Target, a VbhA family antitoxin from Xanthomonas: MNANALHAANSAADDRLPAPKTEDELRERIGELESSIAAGEWEGVTYTPAMRDVLKRYALGEIGWSQLGKEIAAGD

Starting binder, a nanobody (VHH): QVQLVESGGGLVQAGGTLKLSCAASGSVGPLMNMAWYRQAPGKQRELVASINVVGITNYADSVKGRFTISKDNAENTLYLRMNSLKPEDTAVYYCKAYQLGGGRPAEYWGQGTQVTVSS

Modelled complex:
């Protein structure tokens, strides 16, 4: 176990969702994302392709909540 | 497990103002979609206003210009400021939220708060 890698993981303000570890978890997470977008569209909010891409990266744990906010503010 | 609790309802005269709050607890991150719905006796539950995680909003035609939805992500609280209230706004108002990544269920509803507007 690399001490630098462990220290970085412990000291980072990581606000990411846990990444899916299996194909079933991945499928469930994408389904939740799609359901969330559909619910929002049913409620009259629109999602641009850029928003969908950023939301997908958040849903998969690739970026955190803070980074999501920055990218949405920078794009559409 | 997310819990939603509405407050701020009550009895108000026509033309009056109320501010509803919906406090969310048990969330580990921002809620994806939040909305206010209402249901009057003998009517179907209807959308009043919605806001997504990035602040884009939508309003029912019947409340545009009178109601304002907003949220405070730091406190996980949703608000509905209702101005120029009319008797037809009388209903139970429900908060709804959608959580991503918390497992199931992903959609949560509050218990409702009564708003009564007298003429």
């Amino acid at each position: 176990m690399n001490a630098n890698a462990l220290h970085a993981a412990n000291s980072a303000a990581d606000d990411r969702l846990p990444a899916p570890k299996t194909e079933d978890e991945l499928r469930e997470r994408i389904g939740e994302l799609e359901s969330s977008i559909a619910a929002g569209e049913w409620e009259g909010v629109t999602y641009t392709p850029a928003m969908r891409d950023v939301l997908k990266r958040y849903a998969l744990g690739e970026i955190g909540w803070s980074q999501l906010g920055k990218e949405i503010a920078a794009g559409d | 497990q997310v819990q939603l609790v509405e407050s701020g309802g009550g009895l108000v005269q026509a033309g009056g103002t109320l501010k509803l709050s919906c406090a969310a607890s048990g969330s580990v991150g921002p809620l994806m979609n939040m909305a206010w719905y209402r249901q009057a006796p003998g009517k179907q539950r209807e959308l009043v206003a919605s806001i997504n995680v990035v602040g884009i909003t939508n309003y029912a035609d019947s409340v545009k210009g009178r109601f304002t939805i907003s949220k405070d992500n730091a406190e996980n609280t949703l608000y509905l400021r209702m101005n120029s209230l009319k008797p037809e706004d009388t209903a139970v108002y429900y908060c709804k939220a959608y959580q991503l990544g918390g497992g199931r269920p992903a959609e949560y509803w509050g218990q409702g708060t009564q708003v009564t507007v007298s003429s």

The site is mostly helical. On the target it takes in a stretch from Glu28 to Glu43, a loop from Gly44 to Tyr47, and a largely hydrophobic group that includes Met51, Leu55, Tyr58, Trp65, Leu68 and Ile72. Numbering runs sequentially along each chain and follows no antibody scheme. Every structure and binding outcome here comes from computational prediction, and none is measured.

At the start, the binder's CDR1 touches target Ser36, Tyr47, Leu55 and Trp65. CDR2 lies along the target loop and reaches Met51 and Ile72, while CDR3 meets the surface around target Glu32 and Leu33. Target Glu43 draws contacts from the framework, CDR2 and CDR3. This design is the current lead, and each mutant is built on and compared with whichever design holds that place.

The CDR3 swap K96N is predicted to weaken binding. Binder Lys96 forms a salt bridge with target Glu43, whereas the Asn96 mutant has no reliable placement on the target. Asparagine is shorter and uncharged, so it probably cannot stand in as a partner for that carboxylate. Lys96 stays.

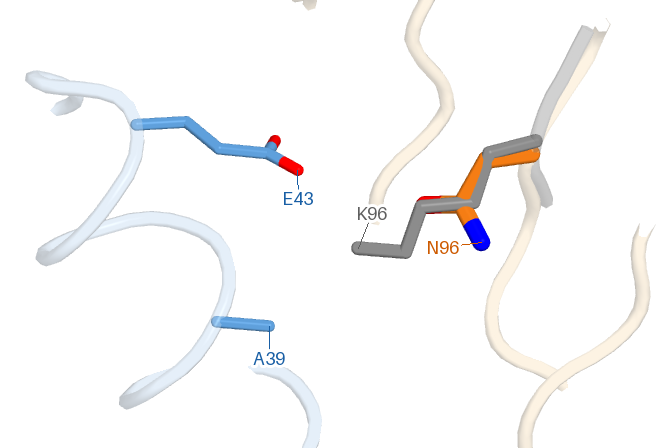
K96N beside target Ala39 and Glu43, with the old side chain in gray, the new one in orange and target residues in blue. These views use one predicted model apiece and draw its polar contacts as dashes; a bond that most other predictions lack is treated as absent in the text.

With V54T and K96H together, the modelled interaction is about unchanged. In CDR2, binder Thr54 keeps valine's contact with target Ile72 and adds Met51. Binder His96 hydrogen-bonds to target Glu43 in place of the salt bridge, and binder Asn52 gains contacts with target Thr46 and Tyr47. A hydrogen bond from position 96 may suffice, though one swap could be masking the other. Neither is kept.

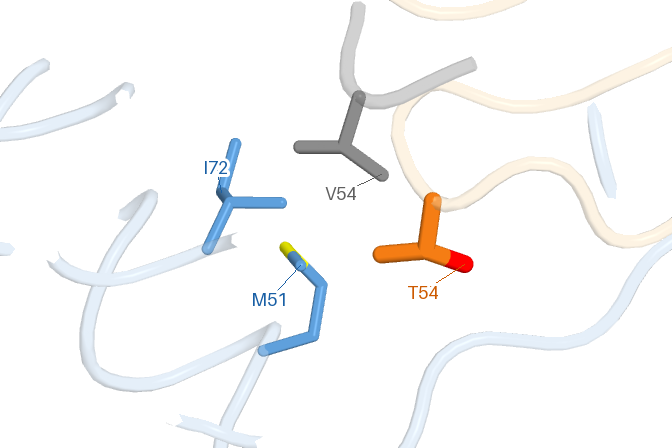
V54T with target Met51 and Ile72.

N58T, in CDR2, makes no appreciable difference to predicted binding. Like the asparagine, binder Thr58 hydrogen-bonds to the backbone of target Glu43 and rests against Gly44. It also touches target Val45, while binder Ser50 loses its own bond to the Glu43 backbone. Either small polar side chain seems to fit, and the current lead keeps Asn58.

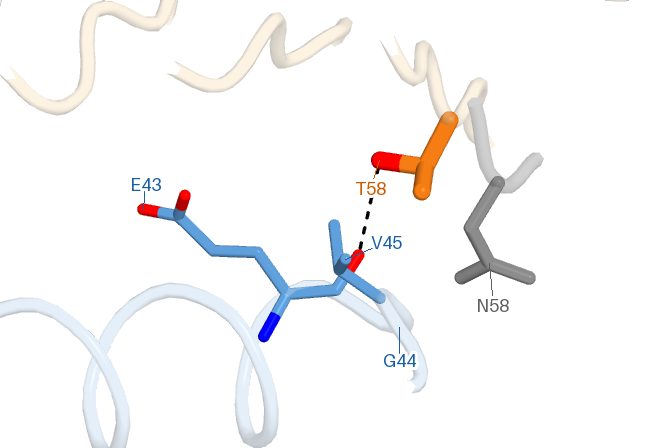
N58T with target Glu43, Gly44 and Val45.

On the swap V54P, the modelled interaction gets much stronger. Binder Val54 leans on target Ile72, whereas Pro54 sits against Trp65, Leu68 and Gly69. Binder Met32 also reaches target Trp65, binder Val53 meets target Leu55, and binder Asn52 hydrogen-bonds to target Glu43, although Ser50 loses its bond to that residue's backbone. Proline's nonpolar ring suits this hydrophobic surface, and its restricted backbone may help hold CDR2 there. This mutant becomes the current lead.

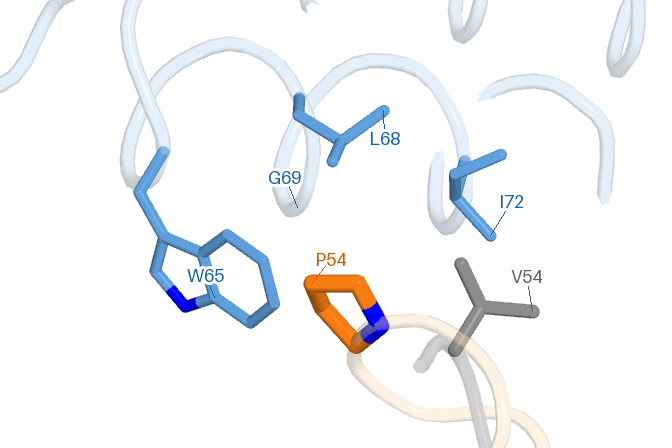
V54P with target Trp65, Leu68, Gly69 and Ile72.

L100G, in CDR3, is predicted to weaken binding. In the current lead, binder Leu100 nestles among target Arg29, Glu32, Leu33 and Ala59. The mutant adopts a different pose, with binder Gly100 hydrogen-bonding through its backbone to target Ser35. Those polar contacts apparently do not replace a buried hydrophobic side chain, so the leucine remains.

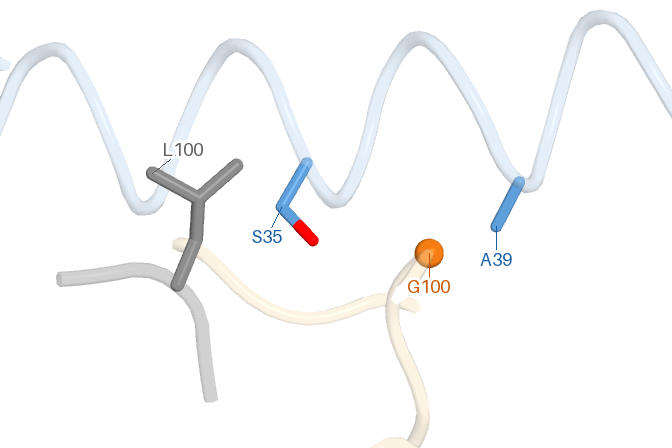
L100G with target Ser35 and Ala39, the old binder superposed on the new pose.

For the mutant carrying A35R and Y98E, the modelled interaction gets much weaker, and no dependable pose emerges. Binder Ala35 only grazes target Glu43, while binder Tyr98 lies over target Glu32, Ser35 and Ser36 and hydrogen-bonds to the Glu32 backbone. Glutamate would replace that ring with a negative charge near an acidic residue, and arginine may be too large for the space at 35. Either could be responsible, and both are dropped.

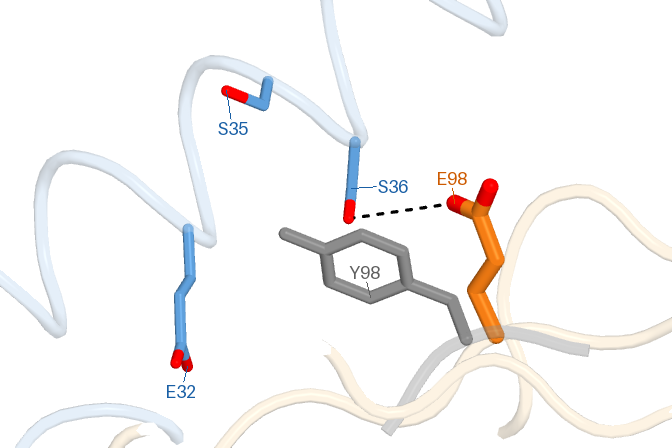
Y98E with target Glu32, Ser35 and Ser36.

Combining S50D with L100Y is predicted to weaken binding sharply. This mutant cannot be placed with confidence either, so only the old contacts offer clues. Binder Ser50 sits against target Glu43, where an aspartate would bring two carboxylates together. Tyrosine may also fit poorly in the space that binder Leu100 fills between target Leu33 and Ala59. The two effects cannot be separated, and the current lead stands.

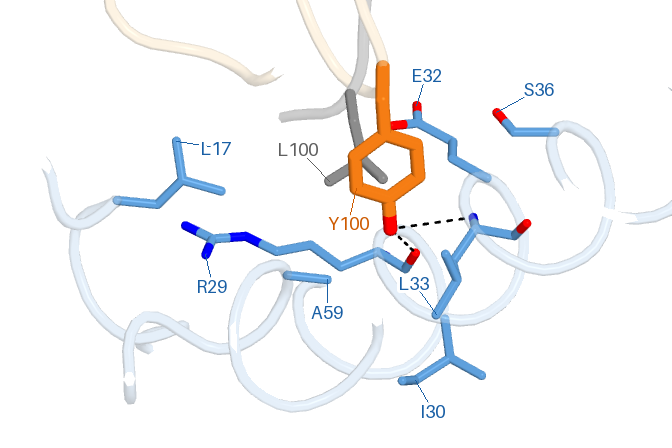
L100Y with target Leu17, Arg29, Ile30, Glu32, Leu33, Ser36 and Ala59.

After the CDR3 swap P105S, the modelled interaction is much weaker. Neither proline nor serine holds a lasting target contact here. Elsewhere, binder Met32 and Pro54 lose target Trp65 and binder Asn52 loses its bond to target Glu43, while CDR1 gains contacts with target Tyr47, Leu55 and Tyr58. The proline may help shape CDR3, but the contacts give no direct explanation. Pro105 is retained.

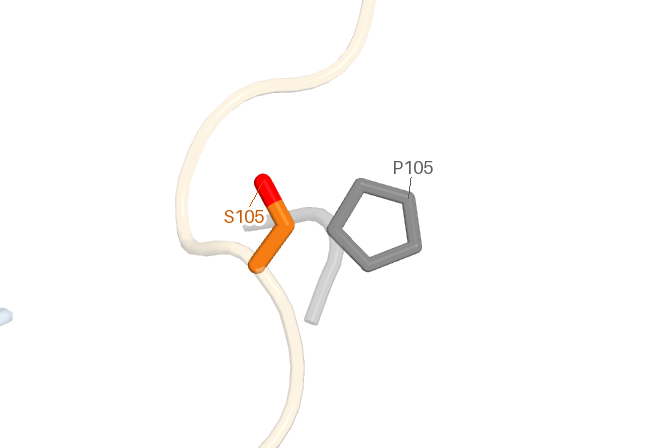
P105S, with no target residue near enough to be drawn.

N52Y and P54S, both in CDR2, are together predicted to weaken binding greatly. Binder Tyr52 keeps the contact with target Val45 and gains packing and a hydrogen bond with Tyr47, but lacks asparagine's bond to Glu43. Binder Ser54 touches only target Ile72, giving up Trp65, Leu68 and Gly69. A small polar residue plausibly covers this hydrophobic patch poorly, though the tyrosine may share the blame. The pair is set aside.

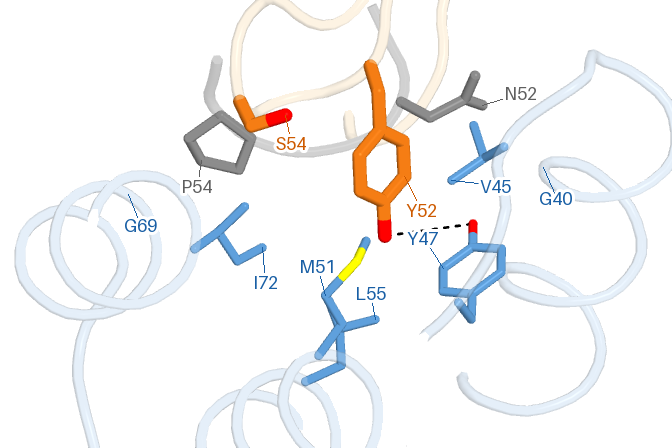
N52Y and P54S with target Gly40, Val45, Tyr47, Met51, Leu55, Gly69 and Ile72.

The modelled interaction under G103Y, a CDR3 swap, gets much weaker. Binder Gly103 just brushes target Glu28 and Glu32, and Tyr103 only brushes Glu32, so the ring adds almost no packing. Binder Met32 leaves target Trp65 for Ser36 and Leu55, and hydrogen bonds from binder Asn33 to target Ser36 and binder Asn52 to target Glu43 disappear. The loop may need glycine's backbone freedom, which the contacts alone cannot establish. Gly103 stays.

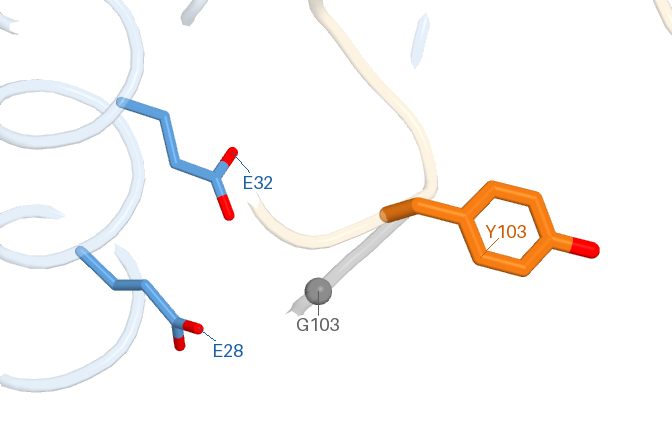
G103Y with target Glu28 and Glu32.

The pair P30I and P54F is predicted to strengthen binding. The pose shifts, and in CDR1 binder Ile30 meets target Tyr58 and Leu68, where proline met Trp65. Binder Phe54 trades proline's contacts for target Tyr47, Met51, Leu55 and Ile72, and binder Met32 settles against target Ser36, Ile37 and Tyr47. Larger nonpolar side chains probably cover the hydrophobic face more fully, though neither swap can be credited alone. The Asn33 and Asn52 hydrogen bonds lost with G103Y vanish here too, so they appear dispensable. This mutant is now the current lead.

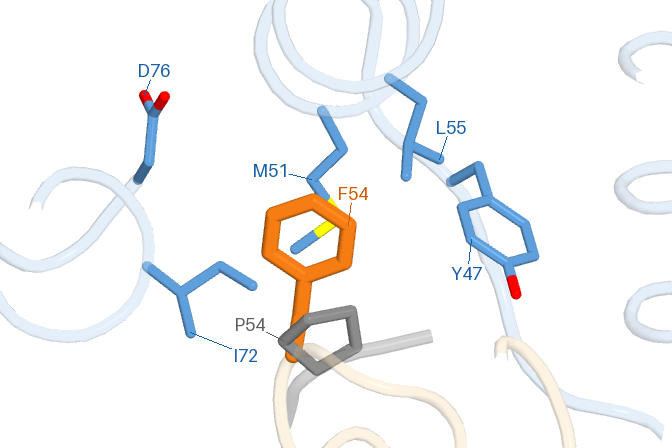
P54F with target Tyr47, Met51, Leu55, Ile72 and Asp76, the old binder superposed on the new pose.

When L100G and G103Y are made together on this background, the modelled interaction gets weaker. Binder Leu100 now contacts target Glu32, Leu33, Leu55, Tyr58 and Ala59, whereas Gly100 merely skims Ser36. Binder Tyr103 finds target Leu17 but forfeits glycine's backbone hydrogen bond to Glu32. The new ring does not seem to make up for these losses, in keeping with the result for each swap alone on the previous lead. Neither carries forward.

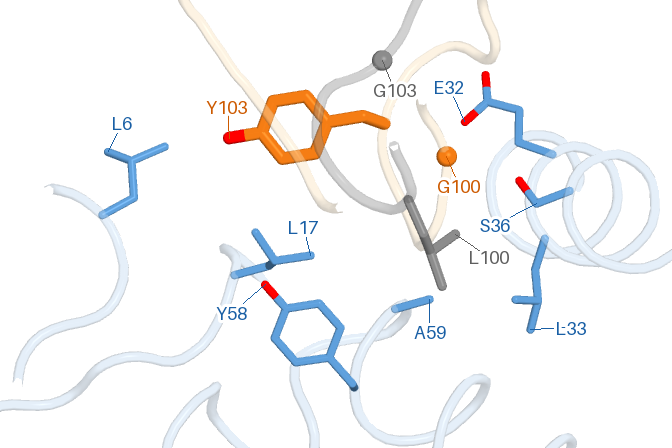
L100G and G103Y with target Leu6, Leu17, Glu32, Leu33, Ser36, Tyr58 and Ala59.

M32Y, in CDR1, is predicted to weaken binding. Binder Met32 fits among target Ser36, Ile37, Tyr47 and Leu55, but Tyr32 keeps no consistent contact. The pose moves, with binder Leu31 reaching target Trp65 and Leu68 as binder Ile30 loses target Tyr58 and Leu68. A rigid ring probably cannot follow a space that flexible methionine can, and the swap is discarded.

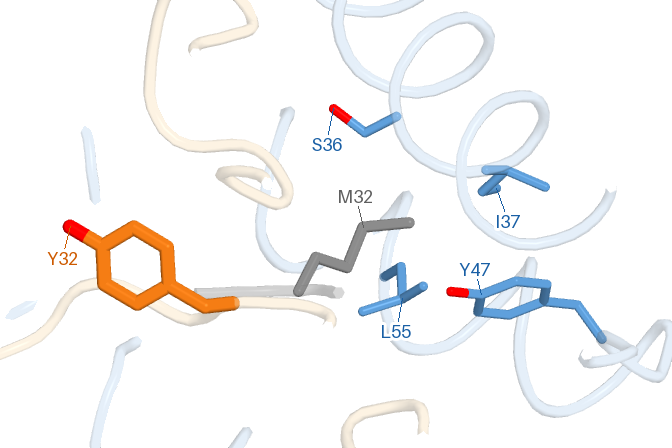
M32Y with target Ser36, Ile37, Tyr47 and Leu55.

With M32F at the same position, the modelled interaction again gets weaker. Binder Phe32 holds none of methionine's contacts, and binder Ile30 and Leu100 lose target Leu68 and Leu33, respectively. Since phenylalanine has no hydroxyl, the problem common to both mutants is more likely the ring's bulk and shape than polarity. The current lead keeps Met32.

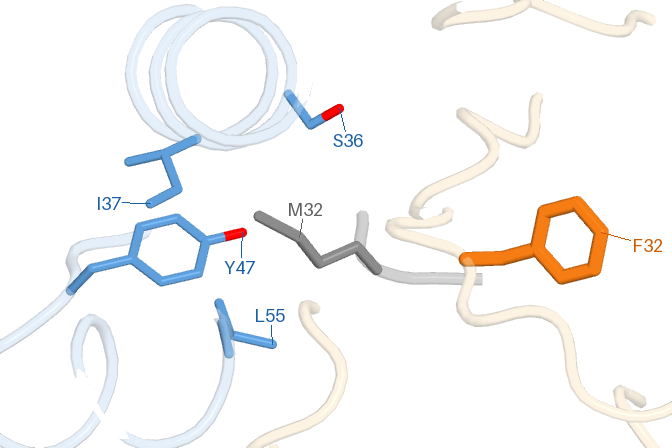
M32F with target Ser36, Ile37, Tyr47 and Leu55.

The neighboring swap L31I leaves predicted binding essentially level. Neither binder Leu31 nor Ile31 engages the target steadily, and the other contacts hold. Exchanging similar side chains away from the contact surface seems to matter little, so Leu31 remains.

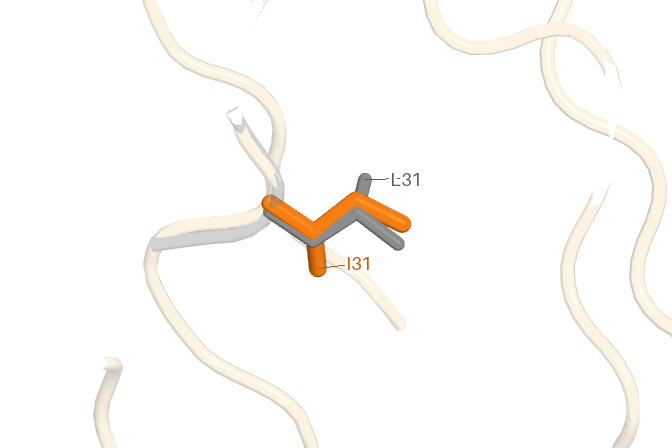
L31I, with no target residue close enough to show.

G29S together with N58R is predicted to weaken binding. Binder position 29 stays marginal, brushing target Tyr58 as glycine and Trp65 as serine. Binder Arg58 still touches target Gly44 but lacks the hydrogen bond to the Glu43 backbone that both asparagine and threonine make, and it forms no salt bridge. Binder Met32 also loses target Ile37, and binder Leu100 loses target Tyr58. Arginine may be too long for that backbone bond, though its effect is not isolated. Both swaps are left behind.

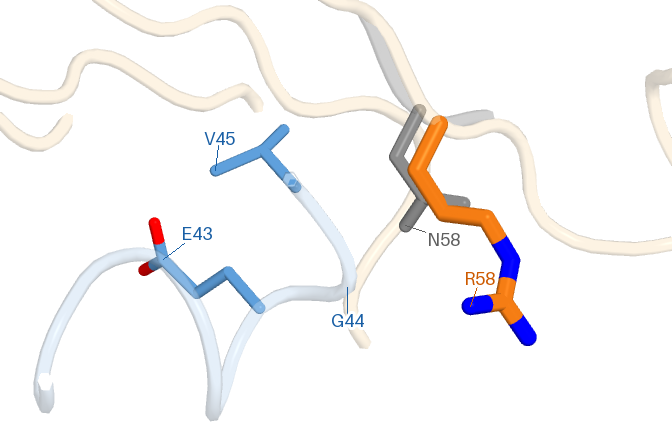
N58R with target Glu43, Gly44 and Val45.

For I30D with Y98K, the modelled interaction gets weaker. Binder Asp30 hydrogen-bonds to target Tyr58 and touches Trp65, but gives up Leu68. Binder Lys98 retains target Ser36 and Ala39 while losing Ser35, and binder Leu100 and Gly101 lose their contacts with target Glu32. Burying a carboxylate against hydrophobic residues could be costly, as could losing the tyrosine ring, and this pair cannot distinguish the two. The current lead is unchanged.

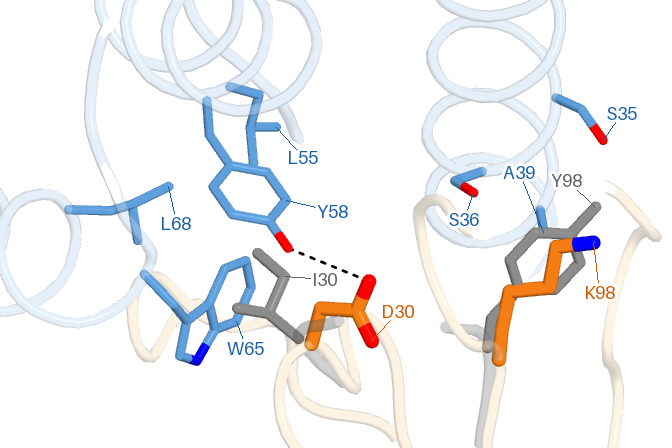
I30D and Y98K with target Ser35, Ser36, Ala39, Leu55, Tyr58, Trp65 and Leu68.

The best design overall is the P30I, P54F mutant, which differs from the start by P30I and V54F. It is predicted to bind much more strongly than the starting nanobody, with moderate confidence in the modelled interface.

Its sequence: QVQLVESGGGLVQAGGTLKLSCAASGSVGILMNMAWYRQAPGKQRELVASINVFGITNYADSVKGRFTISKDNAENTLYLRMNSLKPEDTAVYYCKAYQLGGGRPAEYWGQGTQVTVSS

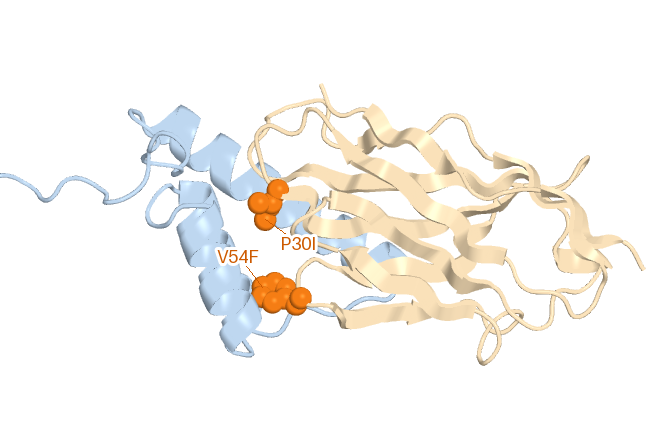
The final complex, with the target in pale blue, the binder in pale orange and the side chains that differ from the start as orange spheres.

The predictions favor a binder that covers this target's hydrophobic face with well-fitted nonpolar side chains. Binder position 54 does well as proline or, alongside Ile30, as phenylalanine against target Tyr47, Met51, Leu55 and Ile72, with Ile30 covering target Tyr58 and Leu68. Binder position 32 favors flexible methionine, and position 100 favors leucine between target Leu33 and Ala59.

Around that core, the favored design surrounds target Glu43 with polar partners: binder Lys96 and Tyr37 at its side chain, and Ser50 and Asn58 at its backbone, with threonine tolerated at 58. Binder Tyr98 lies over the target helix at Ser35 and Ser36, and the backbone of binder Gly101 to Gly103 hydrogen-bonds to target Glu32.

In the binder, the predictions argue against aromatic rings at 32, glycine at 100, asparagine at 96, tyrosine at 103, and serine in place of Pro105, even though that proline makes no steady contact. With less certainty, because these swaps appear only in pairs, they also disfavor serine at 54, tyrosine at 52 or 100, arginine at 35 or 58, and charged replacements at 30, 50 or 98.